# Antibody substitutions against a Nitrosomonadales winged helix-turn-helix domain

The target was a winged helix-turn-helix domain-containing protein from Nitrosomonadales, possibly a single domain of a longer chain.

Target sequence: MEKIKPISQRLRLLELVRLQPFTTLDARRMGIMNPAQRISELCKQGHPIDTIKTWRTDERGHAHYVAMYVWNPQQKRQGELWN

The binder was an antibody Fv, numbered here sequentially along each chain.

Starting design: VH: QVQLVQSGAEVKKPGASVKVSCKASGYTITDFYSSWVRQAPGQGLEWMGVIYPDGSTTYAQKLQGRVTMTTDTSTSTAYMELRSLRSDDTAVYYCARTFSFGGGVWGQGTTVTVSS VL: DIQMTQSPSSLSASVGDRVTITCRASEDVSYHLSWYQQKPGKAPKLLIYAVKYLATGVPSRFSGSGSGTDFTLTISSLQPEDFATYYCQQNNLRSTFGQGTKLEIK

Predicted structure:
């Protein structure tokens, strides 16, 4: 099994979240097993990503209450107005 | 440049099978889901199924047992095979790059005509 | 499977009109609702994902709203290029589309 380094995982998630929102379940289907930590790291780097709670159904039909990650460039605009 | 290019139109007899290809370029096919949608003449969109990066699939209930979706990562190509064709399978078949909430990249469509 | 019912099935409108199309799910679909535009002979074009988020390059006159089972696509001021068929899609485990709403020139 090939290990994907956190830097590569952050780059993949950054590219994906700019294309559309996604949930933690979908990120895990892509092989990124701790997407919350990767998103937290991206946010610390200044990327404007919101976290919203939603639910999503897995392959067995079970609903999971998960994070949805959304690109929101308006975060930076609000911060810029106060500086 | 991200794009999906599908194989050409097909004319088939009832009872035959069809296999439509969808070549992806400009992205890694296993970084997304690949979905198939068809549209009969004058009708709406019908979701057929999805194939995930690990090769697992989920199909529309009415197509279970007749459809197989696969990917070939070495050629960056997705395939949809529909067996035991009937005249009401006549449609345009689309592939799409999808993820959590739908797809923004679609193939050009492949017309499959089933007639005796 | 989750059934998606669009209303109306067809609609005549003039350039500049405000247009509203609704979509009802047979059960709660959370945020997994998207809207597509399709013109004859073309592949569908994604307009809105996750209820209300505009896809890249989609004009701001398009908006989405709703929650749970009831969803709305609104075009605030109709343009000539907006005459098309519109579909909602729930994208949970087994996705389904609404039957479509054809928007025609009055």
């Amino acid at each position: 099994m090939e290990k994907i380094k956190p830097i590569s995982q952050r780059l993949r998630l950054l590219e994906l979240v700019r294309l559309q929102p996604f949930t933690t379940l979908d990120a895990r289907r892509m092989g990124i097993m701790n997407p919350a930590q990767r998103i937290s790291e991206l946010c610390k780097q200044g990327h404007p990503i919101d976290t919203i709670k939603t639910w999503r159904t897995d392959e067995r039909g079970h609903a999971h209450y998960v994070a949805m990650y959304v690109w929101n460039p308006q975060q930076k605009r609000q911060g810029e107005l106060w500086n | 440049q991200v794009q999906l290019v599908q194989s050409g139109a097909e004319v088939k007899k009832p009872g035959a099978s069809v296999k439509v290809s969808c070549k992806a370029s400009g992205y890694t096919i296993t970084d997304f889901y690949s979905s198939w949608v068809r549209q009969a003449p004058g009708q709406g969109l019908e979701w057929m199924g999805v194939i995930y990066p690990d090769g697992s699939t989920t199909y529309a209930q009415k197509l279970q047992g007749r459809v197989t979706m696969t990917t070939d990562t070495s050629t960056s190509t997705a395939y949809m095979e529909l067996r035991s064709l009937r005249s009401d399978d006549t449609a345009v078949y689309y592939c799409a790059r999808t993820f959590s909430f739908g797809g923004g990249v679609w193939g050009q469509g492949t017309t499959v005509t089933v007639s005796s | 499977d989750i059934q998606m019912t669009q209303s109306p099935s067809s609609l005549s409108a003039s350039v500049g009109d405000r247009v509203t199309i609704t979509c009802r799910a047979s059960e709660d679909v959370s945020y997994h609702l998207s809207w597509y535009q399709q013109k004859p002979g073309k592949a569908p074009k994604l307009l809105i994902y996750a209820v209300k988020y505009l896809a890249t390059g989609v004009p701001s006159r398009f908006s989405g709203s709703g929650s749970g089972t009831d969803f709305t696509l609104t075009i605030s001021s109709l343009q000539p290029e907006d005459f098309a068929t519109y579909y909602c899609q729930q994208n949970n485990l087994r996705s389904t589309f609404g039957q479509g709403t054809k928007l025609e020139i009055k």

The site spanned a helical face, bearing target Arg12, Leu16, Asp26 and Arg29, and a set of strands, bearing Ile52, Thr54 to Thr57, Met68 and Val70. Initially VH covered the helices, VL covered the strands, and both reached the loop from Gln20 to Thr23. All structures and effects on binding were computed by a prediction model, not measured.

Binder residues are labelled VH or VL, and unlabelled residues belong to the target. Each design was built on, and compared with, the best so far, called the working design.

Design 1. After VH S100V, in CDR-H3, predicted binding moved downward from that of the starting design. The serine had hydrogen-bonded to Asp26 and the Thr23 backbone while resting against Phe22. Valine lay against Phe22 and Asp26 but made neither bond. Replacing a hydroxyl with a nonpolar group beside a carboxylate probably left polar partners unsatisfied, and the serine was retained.

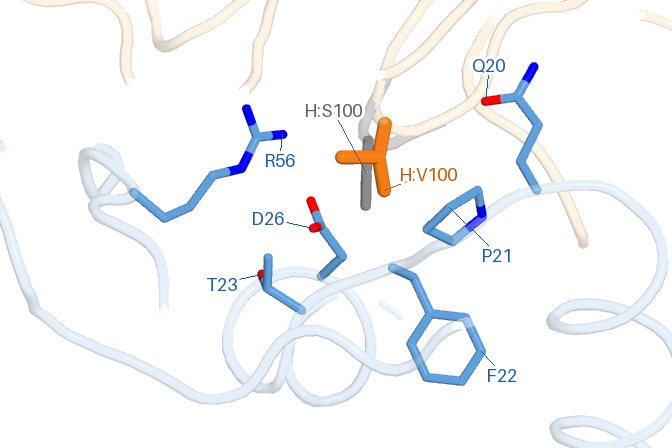
VH S100V near target Phe22, Thr23 and Asp26, with the old side chain gray, the new one orange and target residues blue, as in all close-ups. Each close-up shows one of several predicted models, with close polar atoms joined by dashes; some don't hold up in repeat predictions, and the text doesn't count them.

Design 2. The predicted affinity with VH F32Y, in CDR-H1, roughly equalled that of the working design. Both rings packed against Leu16 and Leu19, and the added hydroxyl found no hydrogen-bonding partner on the target. VL Tyr49 picked up a contact with Leu19, to no evident benefit. The hydrophobic patch seemed to accept either ring, and phenylalanine stayed.

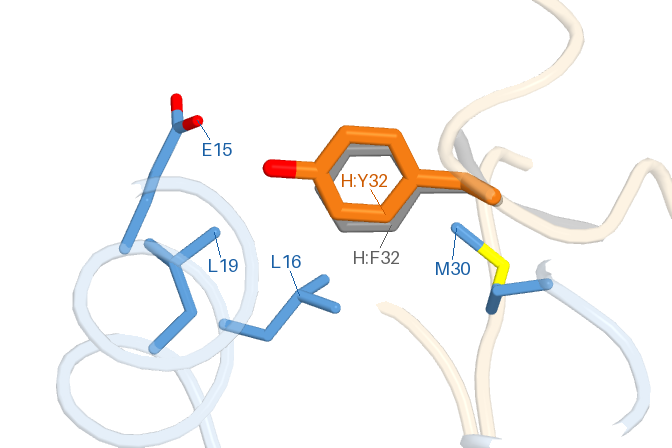
VH F32Y beside target Leu16 and Leu19.

Design 3. VH Y52E, in CDR-H2, brought a large predicted loss of binding. The tyrosine had lain against Arg29, whereas with glutamate the model could not place the antibody reliably. An acid might seem a natural partner for arginine, but an aromatic ring offers a broad surface for its long side chain, which may have mattered more. The substitution was dropped.

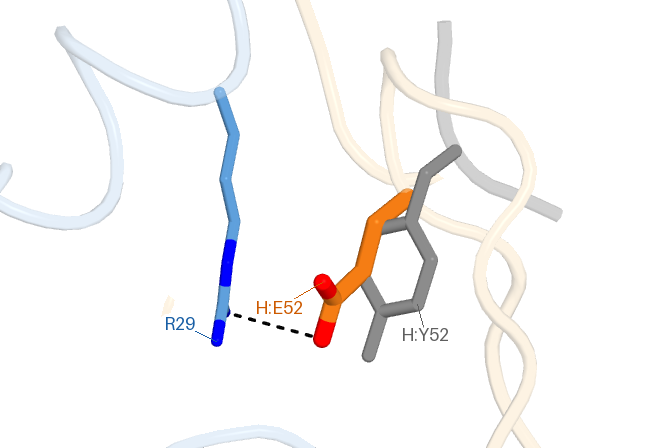
VH Y52E and target Arg29.

Design 4. With VL H32F, in CDR-L1, modelled binding moved upward. Histidine had hydrogen-bonded to the Trp55 backbone and touched Arg56. Phenylalanine gave up that bond but packed against Thr23, Thr54 and Arg56, with small contact changes following in VH. Threonine methyl groups and the aliphatic stem of arginine can cradle a nonpolar ring, so the broader packing plausibly outweighed the lost bond. This became the working design.

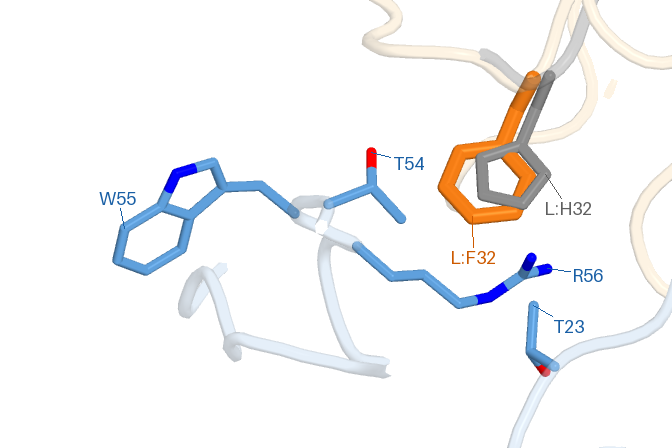
VL H32F among target Thr23, Thr54, Trp55 and Arg56.

Design 5. The computed affinity with VH F101G and VH G103R, both in CDR-H3, trailed that of the working design. The phenylalanine had packed against Pro21, Phe22, Thr23 and Met68, and glycine only grazed Pro21 and Met68. Neither residue at VH position 103 held a stable target contact. Removing a ring from a largely hydrophobic patch was the likelier cause, although this pair alone could not establish that. Neither substitution was kept.

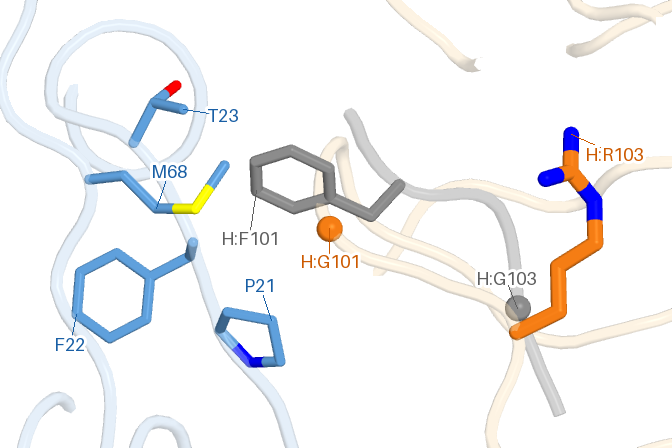
VH F101G and G103R with target Pro21, Phe22, Thr23 and Met68.

Design 6. Combining VH T30V and VH Y33N in CDR-H1 gave a predicted loss. Valine packed against Leu16, where threonine had only brushed Arg29. The tyrosine, however, had hydrogen-bonded to Asp26 and packed against it and Arg29, while the shorter asparagine scarcely reached Asp26. The new hydrophobic contact may not have repaid those losses, but the effects were not separated. The pair was discarded.

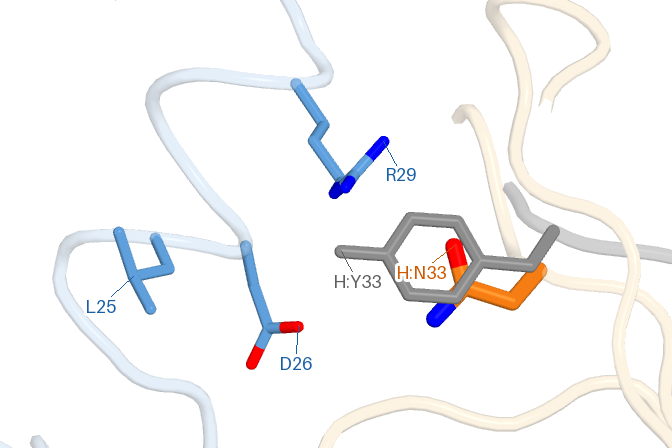
VH Y33N near target Asp26 and Arg29.

Design 7. After VH G103R alone, predicted binding moved neither up nor down appreciably. Unlike the glycine, the arginine reached the target, hydrogen-bonding to the Arg18 backbone. The antibody shifted, so that VH Phe32 met Glu15 while VH Tyr33 lost its bond to Asp26 and its packing on Arg29. Gains and losses apparently cancelled, and the working design stood. This result also pointed to VH F101G as the source of the loss in design 5.

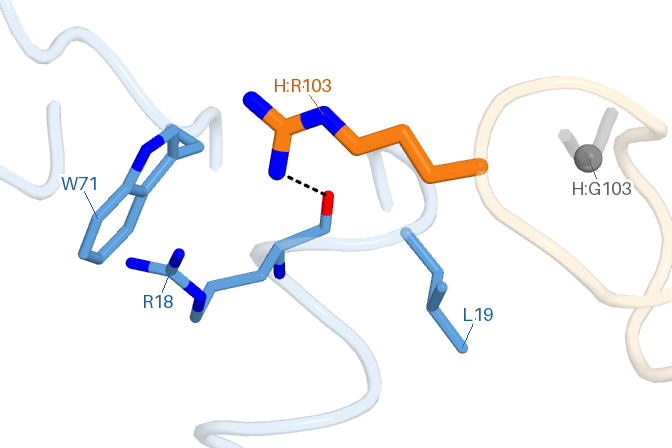
VH G103R near target Arg18 and Leu19, with the old binder laid onto the new pose.

Design 8. The affinity predicted for VH T98G, in CDR-H3, together with VL Y31K, in CDR-L1, exceeded that of the working design. The threonine had no lasting target contact, and glycine only skimmed Gln20. Lysine kept the tyrosine's packing against Ile52 and Met68, presumably through its methylene chain, but lost Thr54. The pose shifted: VH Tyr33 and VH Pro53 moved from Arg29 to Met30, and VH Phe32 gained Glu15. Since the substituted residues added little contact, this reseating may have explained the gain. Neither could be credited alone, and both entered the working design.

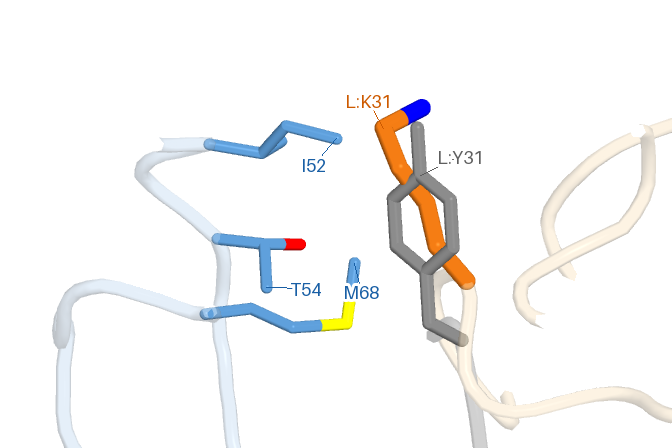
VL Y31K against target Ile52, Thr54 and Met68.

Design 9. VH G102P with VH G103R, in CDR-H3, made no real difference to predicted binding. Both glycines had lightly touched Leu19. Proline made no persistent contact, arginine packed against Leu19, and a backbone hydrogen bond between VH Asp54 and Arg29 disappeared. The exchange appeared roughly even, and the pair was not adopted.

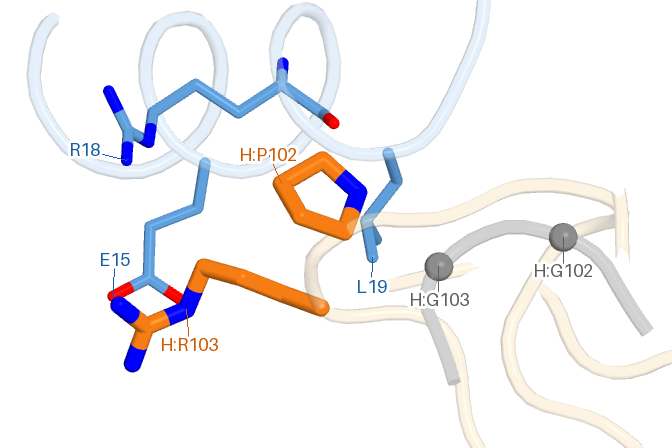
VH G102P and G103R near target Glu15, Arg18 and Leu19, with the old binder laid onto the new pose.

Design 10. With VH Y33H and VL N92L, the latter in CDR-L3, modelled binding fell sharply. The tyrosine had been packing against Leu16, Gln20, Asp26 and Met30, and the asparagine had hydrogen-bonded to the side chain and backbone of Thr57. The variant yielded no trustworthy pose, so its contacts could not be read. Leucine's side chain cannot form hydrogen bonds, which offered one explanation, but the smaller, more polar histidine may also have contributed. Both were set aside.

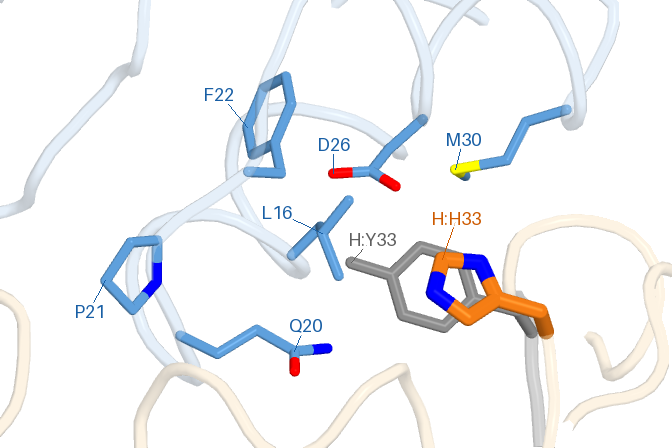
VH Y33H near target Leu16, Gln20, Asp26 and Met30, with the variant laid onto the earlier design's pose.

Design 11. The predicted affinity with VH G98P and VL N92K fell far short of the working design's. Again the model found no dependable pose. Proline restricts the backbone where glycine, lying just within reach of Gln20, had allowed freedom. Lysine removed the amide that had bonded to Thr57 and introduced positive charge near Arg56. Either could have been responsible, though both replacements of VL Asn92 had now accompanied large losses. Neither was carried forward.

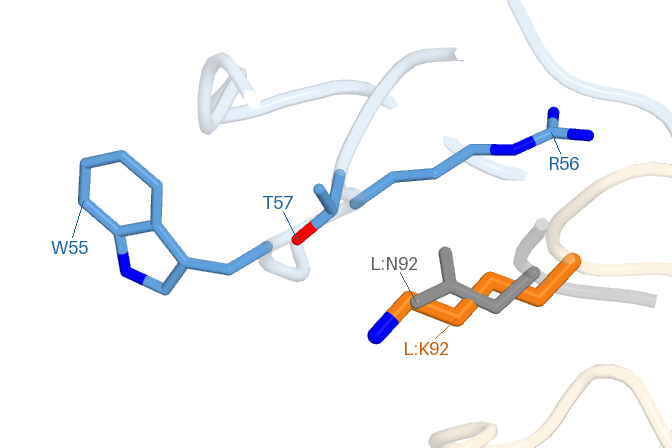
VL N92K beside target Trp55, Arg56 and Thr57.

Design 12. VH G98L paired with VL Y53V, in CDR-L2, produced a large predicted loss. The tyrosine had hydrogen-bonded to Asp50 and packed against Ile52, Val70 and Asn72. Valine kept none of this and met Trp82 instead, as did VL Lys31 and VL Ala50, which lost Ile52 and Val70 respectively. The leucine found no steady partner in place of glycine's light touch on Gln20. A weaker hold on the strands was a plausible cause, as was added bulk in CDR-H3. The working design remained.

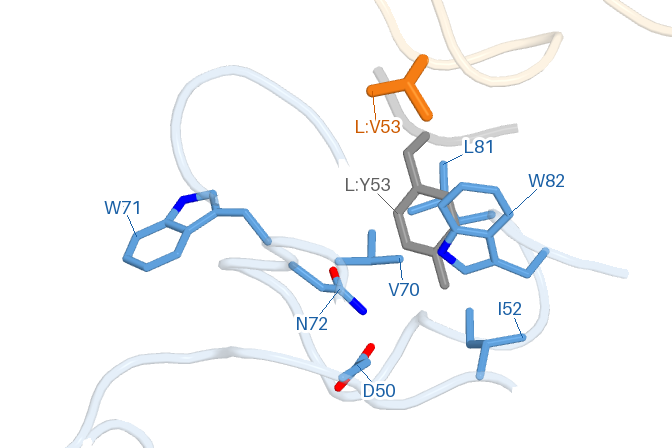
VL Y53V with target Asp50, Ile52, Val70, Asn72 and Trp82.

Design 13. After VH G98Y and VL Y53W, computed binding moved steeply downward. Tryptophan retained only the Val70 contact and lacked the bond to Asp50, while the new VH tyrosine did not engage the target. The pose shifted, with VH Tyr33 returning from Met30 to Arg29 and VH Phe32 leaving Glu15, partly undoing the reseating of design 8. Every replacement of VH Gly98 had accompanied a large loss, suggesting a need for space or flexibility there, although none was tested alone. This pair was also dropped.

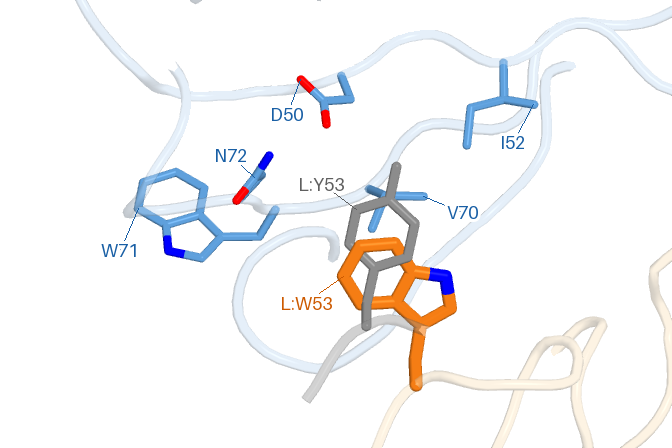
VL Y53W near target Asp50, Ile52, Val70 and Asn72.

Design 14. The affinity expected with VL Y49F, in the framework, and VL N91P, in CDR-L3, lay far below that of the working design. Phenylalanine preserved packing against Pro21 and Val70 but, lacking the hydroxyl, lost the hydrogen bond to the Trp71 backbone. The asparagine's backbone had bonded to Arg56, whereas proline made no stable contact and may have distorted the loop. The pose also moved, and VH Asp54 lost its backbone bond to Arg29. The blame could not be apportioned, and neither substitution was retained.

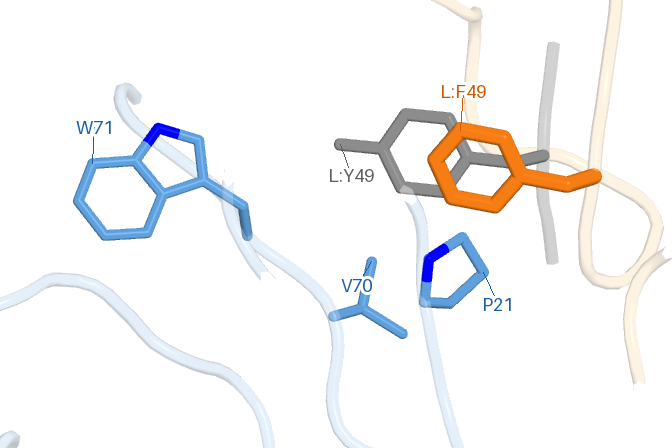
VL Y49F beside target Pro21, Val70 and Trp71.

Design 15. VL F32Y with VL N91D led to a large predicted loss. Tyrosine still packed against Thr23, Thr54 and Arg56, and gained a hydrogen bond to the Trp55 backbone while losing Met68. Aspartate kept the backbone bond to Arg56 and added a salt bridge to it, and VL Ala50 lost Val70. These contacts did not explain so large a fall. The cost of stripping water from a hydroxyl and a charge was one possibility. The pair was discarded.

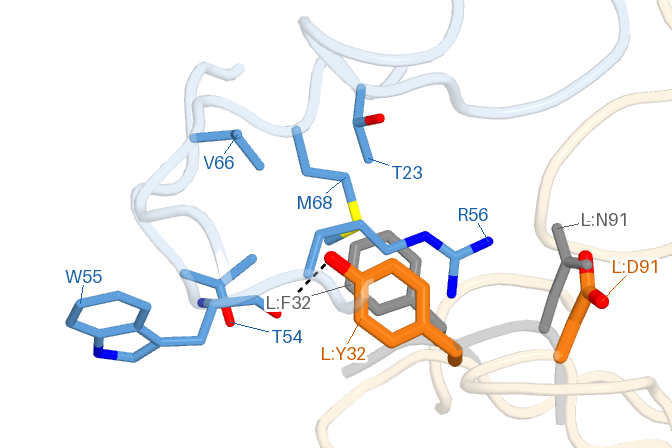
VL F32Y and N91D among target Thr23, Thr54, Trp55, Arg56 and Met68.

Design 16. With VH Y33P and VH G103R, predicted binding moved upward. Proline kept the tyrosine's packing on Met30 but gave up Leu16, Gln20 and Asp26. VH Phe99 now packed against Leu16 and Gln20, and VH Phe32 reached Arg12. Arginine exchanged glycine's faint contact with Leu19 for a hydrogen bond to the Arg18 backbone. A compact, nonpolar proline may have made room for the neighbouring rings while keeping hold of Met30. VH G103R had been neutral in other settings, but VH Y33P was never tested alone, so the gain belonged to the pair. Both were kept.

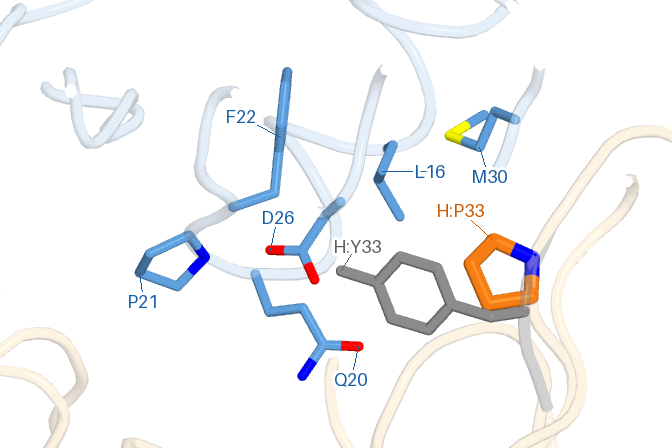
VH Y33P near target Leu16, Gln20, Asp26 and Met30.

Design 16 was the best overall, with a confidently modelled interface and predicted binding far better than at the start. It carried VH Y33P, T98G and G103R, with VL Y31K and H32F.

Final design: VH: QVQLVQSGAEVKKPGASVKVSCKASGYTITDFPSSWVRQAPGQGLEWMGVIYPDGSTTYAQKLQGRVTMTTDTSTSTAYMELRSLRSDDTAVYYCARGFSFGRGVWGQGTTVTVSS VL: DIQMTQSPSSLSASVGDRVTITCRASEDVSKFLSWYQQKPGKAPKLLIYAVKYLATGVPSRFSGSGSGTDFTLTISSLQPEDFATYYCQQNNLRSTFGQGTKLEIK

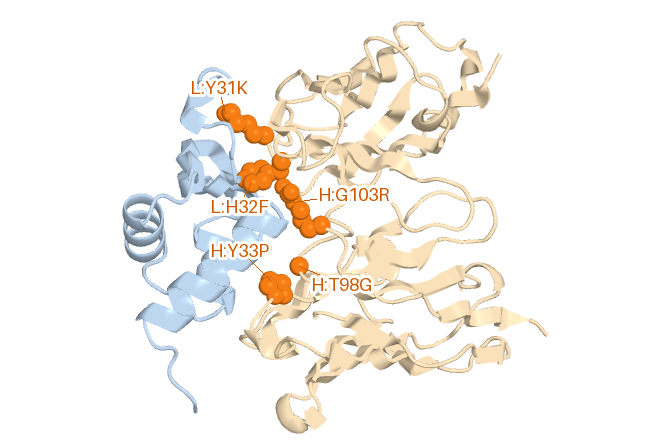
The whole final complex, with the target pale blue, the binder pale orange and side chains that differ from the start shown as orange spheres.

On the target's helical face, the predictions favored aromatic packing supported by polar contacts. VH Phe99 covered Leu16, Gln20, Phe22 and Asp26, and VH Phe32 lay against Arg12 and Glu15, which formed salt bridges with VH Asp31 and VH Arg97 respectively. VH Tyr52 bonded to Asp26 and packed against Arg29, which other CDR-H2 residues also held by hydrogen bonds. The best design had compact residues at VH positions 33 and 98, proline and glycine, and an arginine at 103 reaching the Arg18 backbone, though none was shown to help alone.

On the strands, the predictions favored a nonpolar ring at VL position 32, against Thr23, Thr54, Arg56 and Met68, with the chain of VL Lys31 lying on Ile52 and Met68. They also supported, through paired substitutions only, keeping the tyrosines at VL 49 and 53 for the Trp71 backbone and Asp50, and the asparagines at VL 91 and 92 for Arg56 and Thr57.

The predictions argued against exchanging the VH Tyr52 ring for an acid, adding bulk at VH 98, and replacing VL hydrogen-bonding residues with nonpolar ones that gained little packing. Valine at VH 100 and glycine at VH 101 were also disfavored in the earlier poses, although neither position held a steady contact in the final one. An added hydrogen bond or salt bridge was not enough to ensure better predicted binding.